User: How can a nanobody grip a helical surface where oily side chains sit right beside charged ones? The target is a KH domain-containing protein from an unclassified Pseudanabaena, possibly just one domain of it.

Target sequence: MPDYLALVKFLIEPLLDKPSALSLDCEKNSAGDRLRVRIAFDALDKGRVLGRYGRTIQAIRTVVTTAAQSANQVVHLDVYDPNPTEKHLNRENSEEPRSRSRSAPPPKRKSIE

Starting nanobody: QVQLQESGGGLVEAGGSLRLSCLGSGLISSILRTGWFRQAPGKEREFVASIISRTGRINYADSVKGRFTISRDNAKNTVYLQMSSLKPEDTAVYYCAGVLRSMTIVWGQGTQVTVSS

Predicted complex (target, then binder):
Amino acid sequence: MPDYLALVKFLIEPLLDKPSALSLDCEKNSAGDRLRVRIAFDALDKGRVLGRYGRTIQAIRTVVTTAAQSANQVVHLDVYDPNPTEKHLNRENSEEPRSRSRSAPPPKRKSIE
Amino acid sequence: QVQLQESGGGLVEAGGSLRLSCLGSGLISSILRTGWFRQAPGKEREFVASIISRTGRINYADSVKGRFTISRDNAKNTVYLQMSSLKPEDTAVYYCAGVLRSMTIVWGQGTQVTVSS
């Protein structure tokens, strides 16, 4: 079995200001072909791990799922986030375009803002 | 856009020493972490050592602690692995890997290290 915990640690640790708070765990089903990797880190590192618009964590998910496909496994990454970013929970649209400098200040932290 | 090139492998007697080099080229400012991995025939690739670009923090696998030293020369864009007290079980292809800011992992081509008993 590929060492998914080592892979995830290898990718995430350079982003962390508090690497000692990094916690990783892996569970697999009885058949061994589906795995869940759980990731927790210090709340102060949340922005660096997630990245703008979640791009960094999505890249990490892609690397891990690609490695799992090569090993004929399915791996799900669960990132523990007790205080999710409002943008991730509230998909105001655009999906939600808004007013911009032309009519309103940015309620958004996306590139269109 | 980042390329890594290993060098310095070869044949060495048990107890001997060898220094591997990993030369980076291209957009090397994007490298967050550089590491060494190794793969013996019939085995999975395993972690050996790494160094984080921003902080200089170093990690070693337990099997090499005290015998291997990773270091970096930023002026030459090179990461070194100094291997000492080599054992036959250190025989493997050694790979340099870089974690990029995009979360892409770049691998070098590998360099063979053979430790004779």

Advisor: It has to cover the nonpolar patch while accommodating the charges. Initially, the binder's Leu32, Phe37, Ile52, Val99, Met103 and Ile105 gather around the target's Phe10, Leu11, Pro14 and Leu15. Binder Arg33 and Arg57 form salt bridges with target Glu13, and Arg54 with Asp17. Numbering runs sequentially along each chain, without an antibody scheme. All structures and outcomes here come from computation, with nothing measured in an experiment.

User: Each change is to the binder, judged against the best design so far, the parent sequence. What does threonine in place of Ile58 do?

Advisor: The modelled interaction gets much weaker, and no reliable pose emerges. Ile58, in CDR2, has no steady contact with the target, so contacts don't explain the loss. Isoleucine stays.

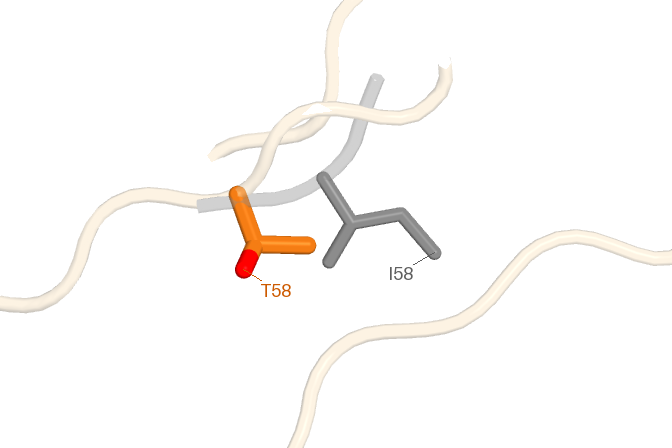
Threonine in place of Ile58, with no target residue near enough to draw; close-ups show old side chains in gray, new ones in orange and target residues in blue. These views use one predicted model apiece and draw its polar contacts as dashes; the text follows the consensus of the predictions, so the two can differ.

User: What about tyrosine in place of Arg57, together with isoleucine in place of Val99?

Advisor: The pair is predicted to be beneficial, and both enter the parent sequence. In CDR2, the salt bridge to target Glu13 disappears, and tyrosine only grazes that residue. In CDR3, the larger isoleucine keeps valine's contacts with target Phe10 and Leu11. The pose also shifts, and neither change can be credited alone.

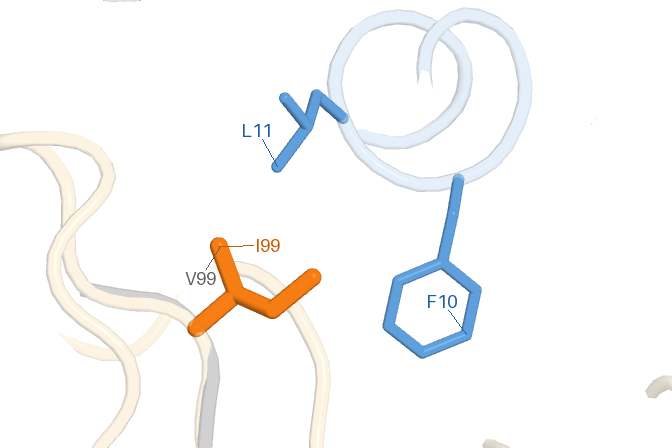
Isoleucine in place of Val99 beside target Phe10 and Leu11, with the old binder overlaid on the new pose.

User: And asparagine in place of Arg33?

Advisor: The modelled interaction gets much stronger, so asparagine is carried forward. This CDR1 residue gives up its salt bridge to target Glu13, keeps its hydrogen bond to the Phe10 backbone, and rests against both Phe10 and Pro14. As the pose shifts, binder Phe47 moves from Phe10 to Ala6, Tyr57 settles against Glu13, and Asn59 hydrogen-bonds to Lys9. A compact, uncharged side chain may let the surfaces fit better.

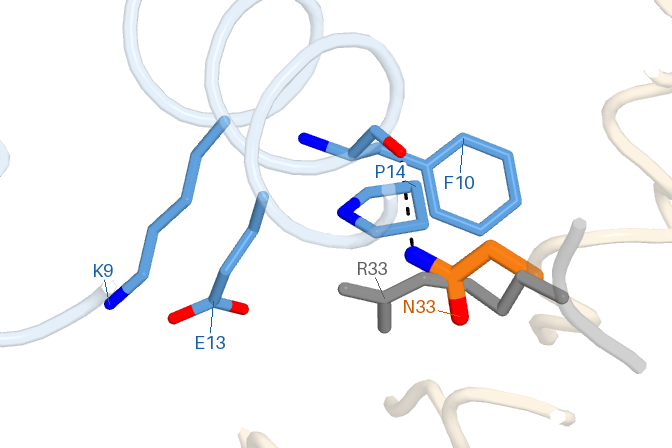
Asparagine in place of Arg33, with target Lys9, Phe10, Glu13 and Pro14.

User: How does threonine in place of Ile52 fare?

Advisor: It is predicted to be beneficial and joins the parent sequence. Both side chains lie against target Glu13 and Pro14, but threonine is smaller and more polar, which may suit a spot beside a carboxylate. Nearby in CDR2, Tyr57 gains contact with target Pro19, while Asn59 loses its hydrogen bond to Lys9.

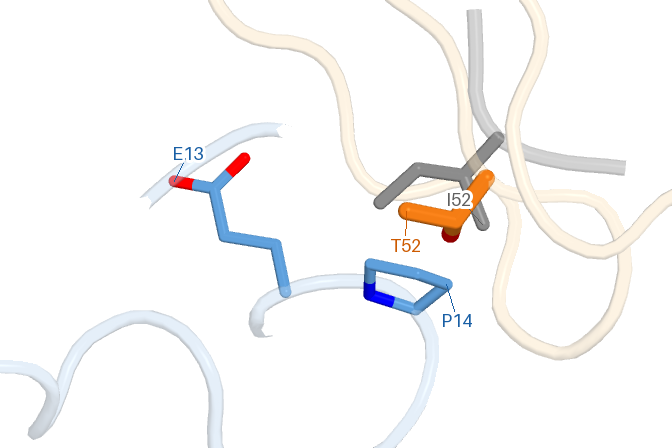
Threonine in place of Ile52 beside target Glu13 and Pro14.

User: What follows from valine in place of Ser50?

Advisor: The modelled interaction gets far weaker, and serine stays. Either residue at this CDR2 position touches target Phe10. Binder Ile105 gains contact with Leu11, but Phe47 loses Ala6. Perhaps a branched side chain is too bulky beside the Phe10 ring.

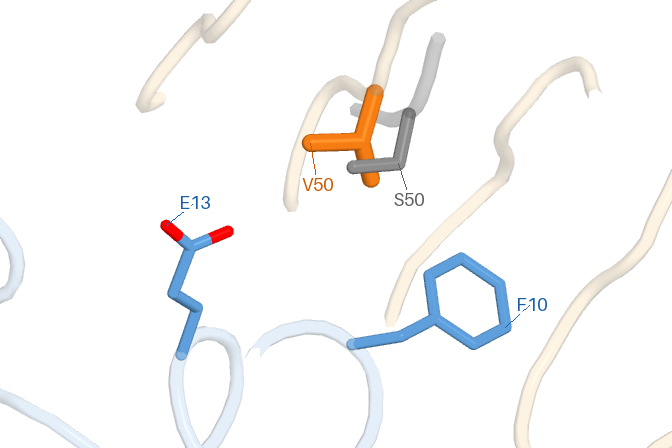
Valine in place of Ser50, with target Phe10 and Glu13.

User: Does valine in place of Leu32 matter?

Advisor: The change is predicted to be neutral, so the parent sequence keeps leucine. Valine preserves this CDR1 position's contact with target Pro14, suggesting that a shorter nonpolar side chain is enough.

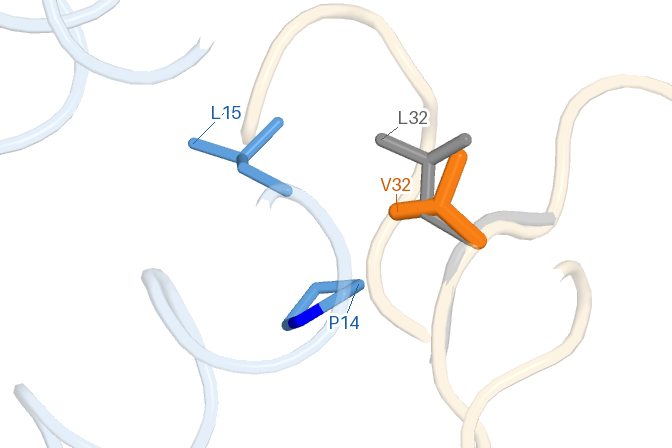
Valine in place of Leu32 near target Pro14 and Leu15.

User: And proline in place of Ser102?

Advisor: The modelled interaction stays about the same, and serine is retained. It only brushes target Ala59 from CDR3, and proline makes no lasting contact, so little seems to be at stake.

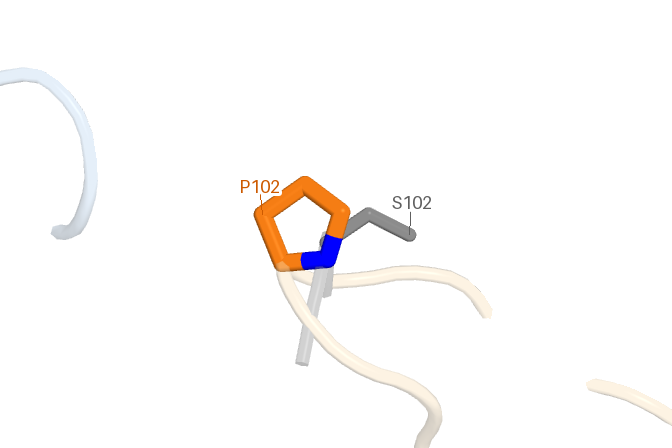
Proline in place of Ser102, with no target residue close enough to show.

User: What happens with tryptophan in place of Tyr57?

Advisor: The predicted effect is neutral, leaving tyrosine in the parent sequence. Tryptophan still covers target Glu13 and Pro19, adds a hydrogen bond to Glu13 and reaches Ser20. Extra contacts need not improve a design.

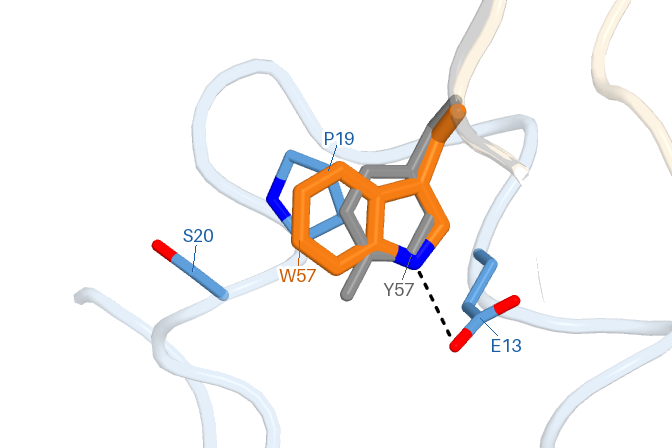
Tryptophan in place of Tyr57, with target Glu13, Pro19 and Ser20.

User: Suppose there is tryptophan in place of Arg54 and threonine in place of Tyr57?

Advisor: Together they are predicted to be strongly deleterious, and neither is kept. Arg54, in CDR2, has a salt bridge with target Asp17 and a hydrogen bond to the Leu16 backbone, whereas tryptophan merely leans on Asp17. Threonine touches Glu13 but misses Pro19. Either loss could matter, and binder Asn59's renewed bond to Lys9 doesn't compensate.

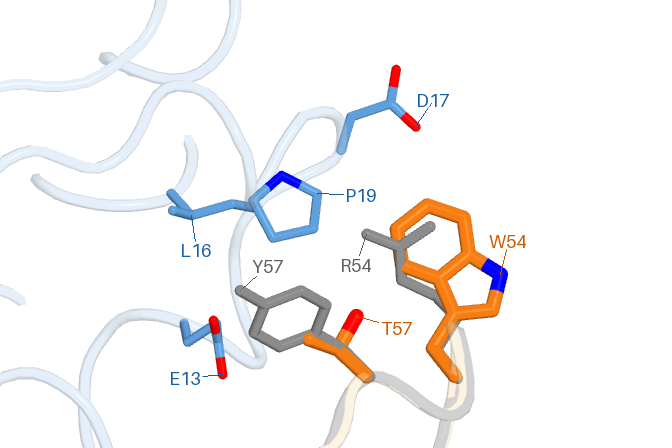
Tryptophan in place of Arg54 and threonine in place of Tyr57 near target Glu13, Leu16, Asp17 and Pro19, with the old binder overlaid on the new pose.

User: What about arginine in place of Asn33, with glutamate in place of Ile99?

Advisor: The modelled interaction gets much weaker, with no trustworthy pose, so both are dropped. Glutamate would put a charge where isoleucine meets target Phe10 and Leu11, which is usually costly. Arginine also undoes an earlier gain, so this design cannot separate their effects.

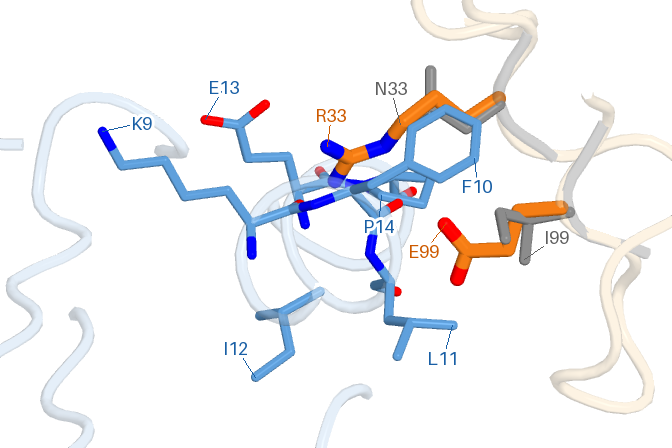
Arginine in place of Asn33 and glutamate in place of Ile99 near target Phe10, Leu11, Glu13 and Pro14, with the variant overlaid on the earlier pose.

User: And phenylalanine in place of Tyr57?

Advisor: It is predicted to be neutral, and tyrosine remains. Phenylalanine lies against target Glu13 and Pro19 just as tyrosine does, so the hydroxyl appears dispensable.

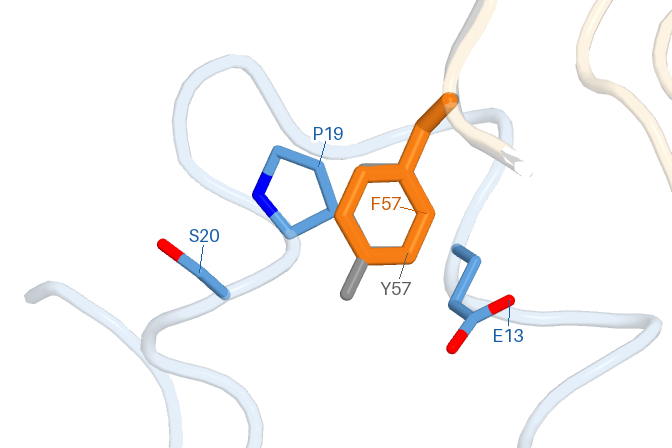
Phenylalanine in place of Tyr57, with target Glu13, Pro19 and Ser20.

User: How about phenylalanine in place of Leu32, plus tyrosine in place of Asn59?

Advisor: This design has a far weaker modelled interaction and is set aside. Phenylalanine keeps target Pro14 and adds Leu15. Tyrosine, in CDR2, presses against Lys9, where asparagine only skims Lys9 and Glu13. Either ring might crowd the interface, but the contacts don't show which, if either, does.

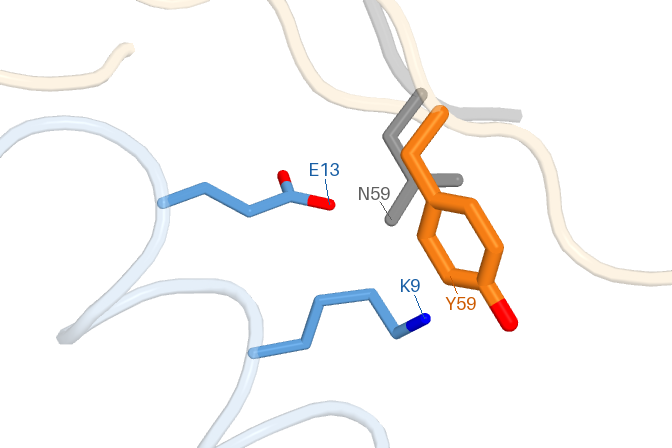
Tyrosine in place of Asn59 beside target Lys9 and Glu13.

User: What does asparagine in place of Thr52 do?

Advisor: It is predicted to be strongly deleterious, so threonine stays. Asparagine hydrogen-bonds to target Glu13 but loses the snug fit against Glu13 and Pro14, and binder Arg54 loses its bond to the Leu16 backbone. Threonine and isoleucine both branch close to the main chain, so shape may matter here alongside polarity.

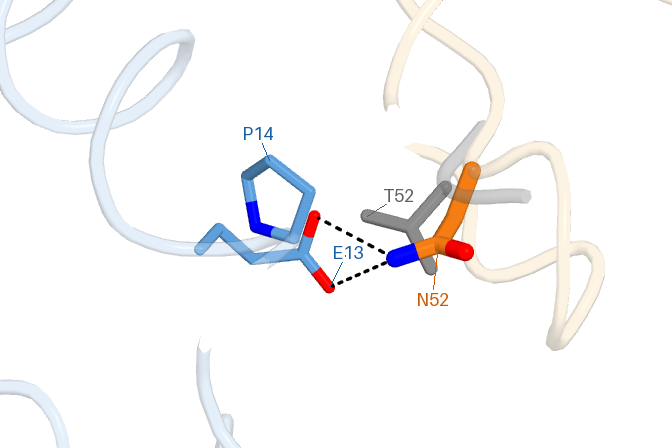
Asparagine in place of Thr52, with target Glu13 and Pro14.

User: And glutamate in place of Asn33, combined with tyrosine in place of Asn59?

Advisor: The modelled interaction gets much weaker, and the parent sequence stands. Glutamate still touches target Phe10 and Pro14, but loses the backbone hydrogen bond and brings negative charge close to Glu13. Repulsion is plausible, although tyrosine, again against Lys9, appears in two much weaker designs and may share the responsibility.

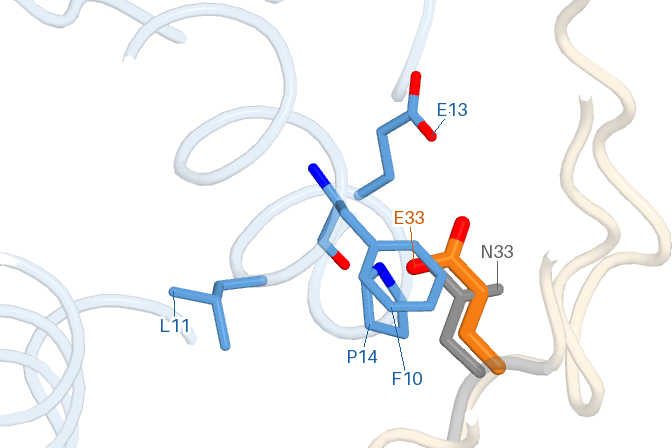
Glutamate in place of Asn33, with target Phe10, Leu11, Glu13 and Pro14.

User: What about arginine in place of Asn33 by itself?

Advisor: That is predicted to be strongly deleterious, and asparagine is kept. Arginine retains the hydrogen bond to the target's Phe10 backbone and restores the Glu13 salt bridge. Yet in the framework, binder Phe47 moves from Ala6 back to Phe10, and Glu44 loses Met1. The long side chain seems to impose a poorer overall fit. It could also account for the earlier loss when paired with glutamate at 99.

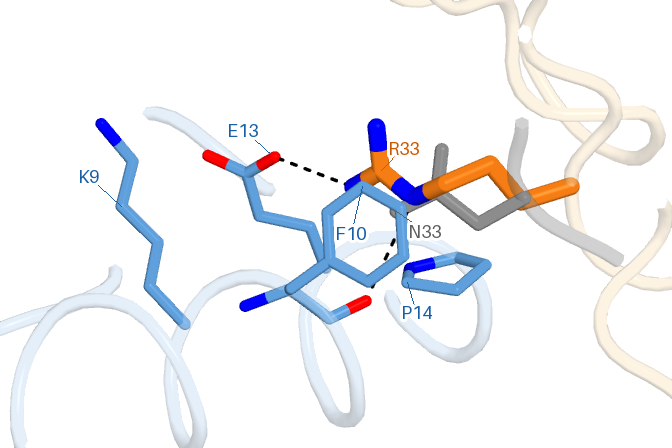
Arginine in place of Asn33, with target Lys9, Phe10, Glu13 and Pro14.

User: How does aspartate in place of Arg54 fare?

Advisor: The modelled interaction gets weaker, so arginine stays. Arginine sits near the target's similarly charged Arg48, but aspartate forms no stable contact there or elsewhere. It forfeits the links to Asp17 and the Leu16 backbone, which probably outweigh that repulsion.

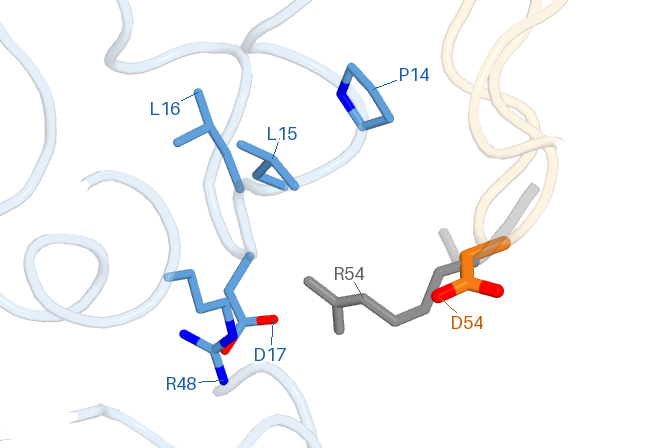
Aspartate in place of Arg54, with target Leu16, Asp17 and Arg48 among the residues shown.

User: And methionine in place of Leu32?

Advisor: The predicted effect is neutral, and leucine remains. Methionine touches target Leu15 as well as Pro14, without evident benefit. Like valine, it suggests some freedom among nonpolar, nonaromatic side chains here.

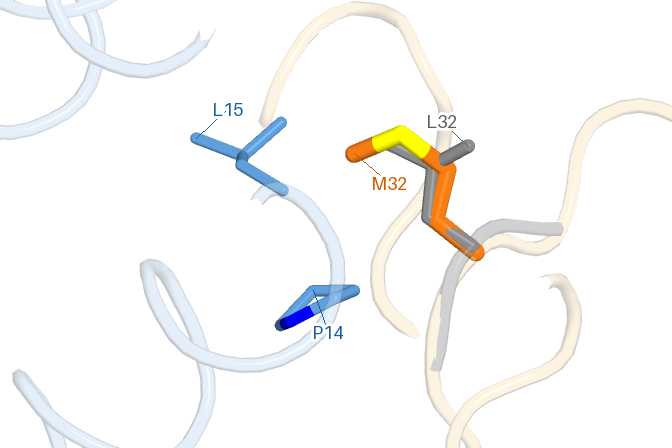
Methionine in place of Leu32 beside target Pro14 and Leu15.

User: What comes of leucine in place of Arg54?

Advisor: The change is predicted to be deleterious and isn't adopted. Leucine also loses the bonds to target Asp17 and Leu16 and finds no steady partner. Since it is uncharged, the shared problem with aspartate is probably the loss of arginine's reach and bonding.

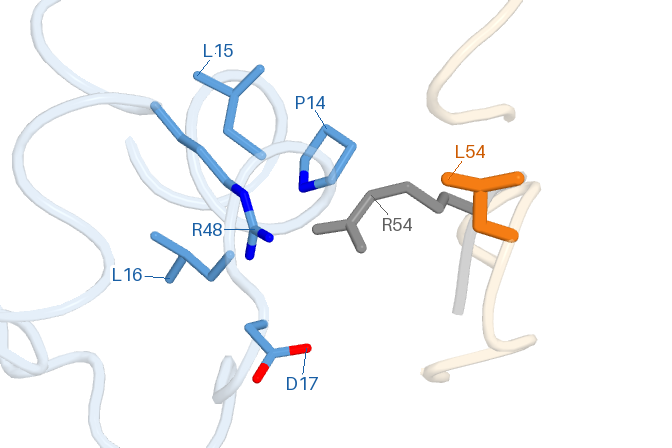
Leucine in place of Arg54, with target Leu16, Asp17 and Arg48 among the residues shown.

User: And serine in place of Tyr57?

Advisor: The modelled interaction gets weaker, so tyrosine stays. Serine hardly reaches target Glu13 and misses Pro19, while binder Thr52 also loses Glu13. Asn59 regains its bond to Lys9, but that doesn't make up the difference. With all three aromatic residues performing alike, a broad ring seems to be what counts.

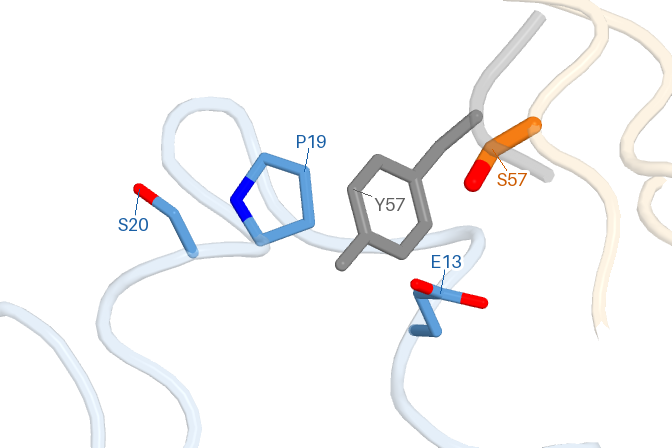
Serine in place of Tyr57, with target Glu13, Pro19 and Ser20.

User: Which design is best overall?

Advisor: It carries asparagine in place of Arg33, threonine in place of Ile52, tyrosine in place of Arg57 and isoleucine in place of Val99. Its modelled interaction is much stronger than at the start, and its interface is confidently predicted.

Final nanobody: QVQLQESGGGLVEAGGSLRLSCLGSGLISSILNTGWFRQAPGKEREFVASITSRTGYINYADSVKGRFTISRDNAKNTVYLQMSSLKPEDTAVYYCAGILRSMTIVWGQGTQVTVSS

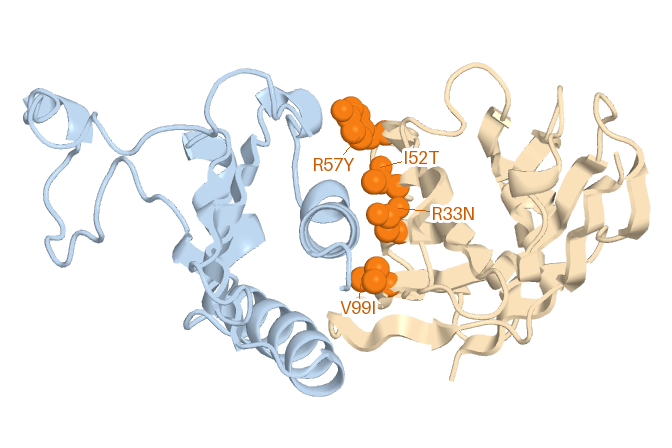
The whole final complex, with the target in pale blue, the binder in pale orange and side chains that differ from the start as orange spheres.

User: So what does this target want from a binder?

Advisor: The predictions favor close, uncharged cover over target Phe10, Leu11 and Pro14. Binder Phe37, Ser50, Ala97 and Ile99 surround Phe10, with Ile99 also reaching Leu11. Met103 lies against target Thr56, Ala59 and Ile60, and Ile105 against Val63, though neither is varied here.

At binder position 33, they favor compact asparagine bonding to the Phe10 backbone. They also favor small serine at 50, threonine at 52 against Glu13 and Pro14, an aromatic ring at 57 across Glu13 and Pro19, and arginine at 54 for Asp17 and the Leu16 backbone. Position 32 accepts leucine, valine or methionine.

The changes to avoid are arginine at 33, valine at 50, asparagine at 52, aspartate or leucine at 54, serine at 57 and threonine at 58. Glutamate at 33 or 99, phenylalanine at 32, tryptophan at 54, threonine at 57 and tyrosine at 59 are suspect, but appear only in pairs. Around target Glu13, the predictions favor a close fit over added salt bridges or hydrogen bonds.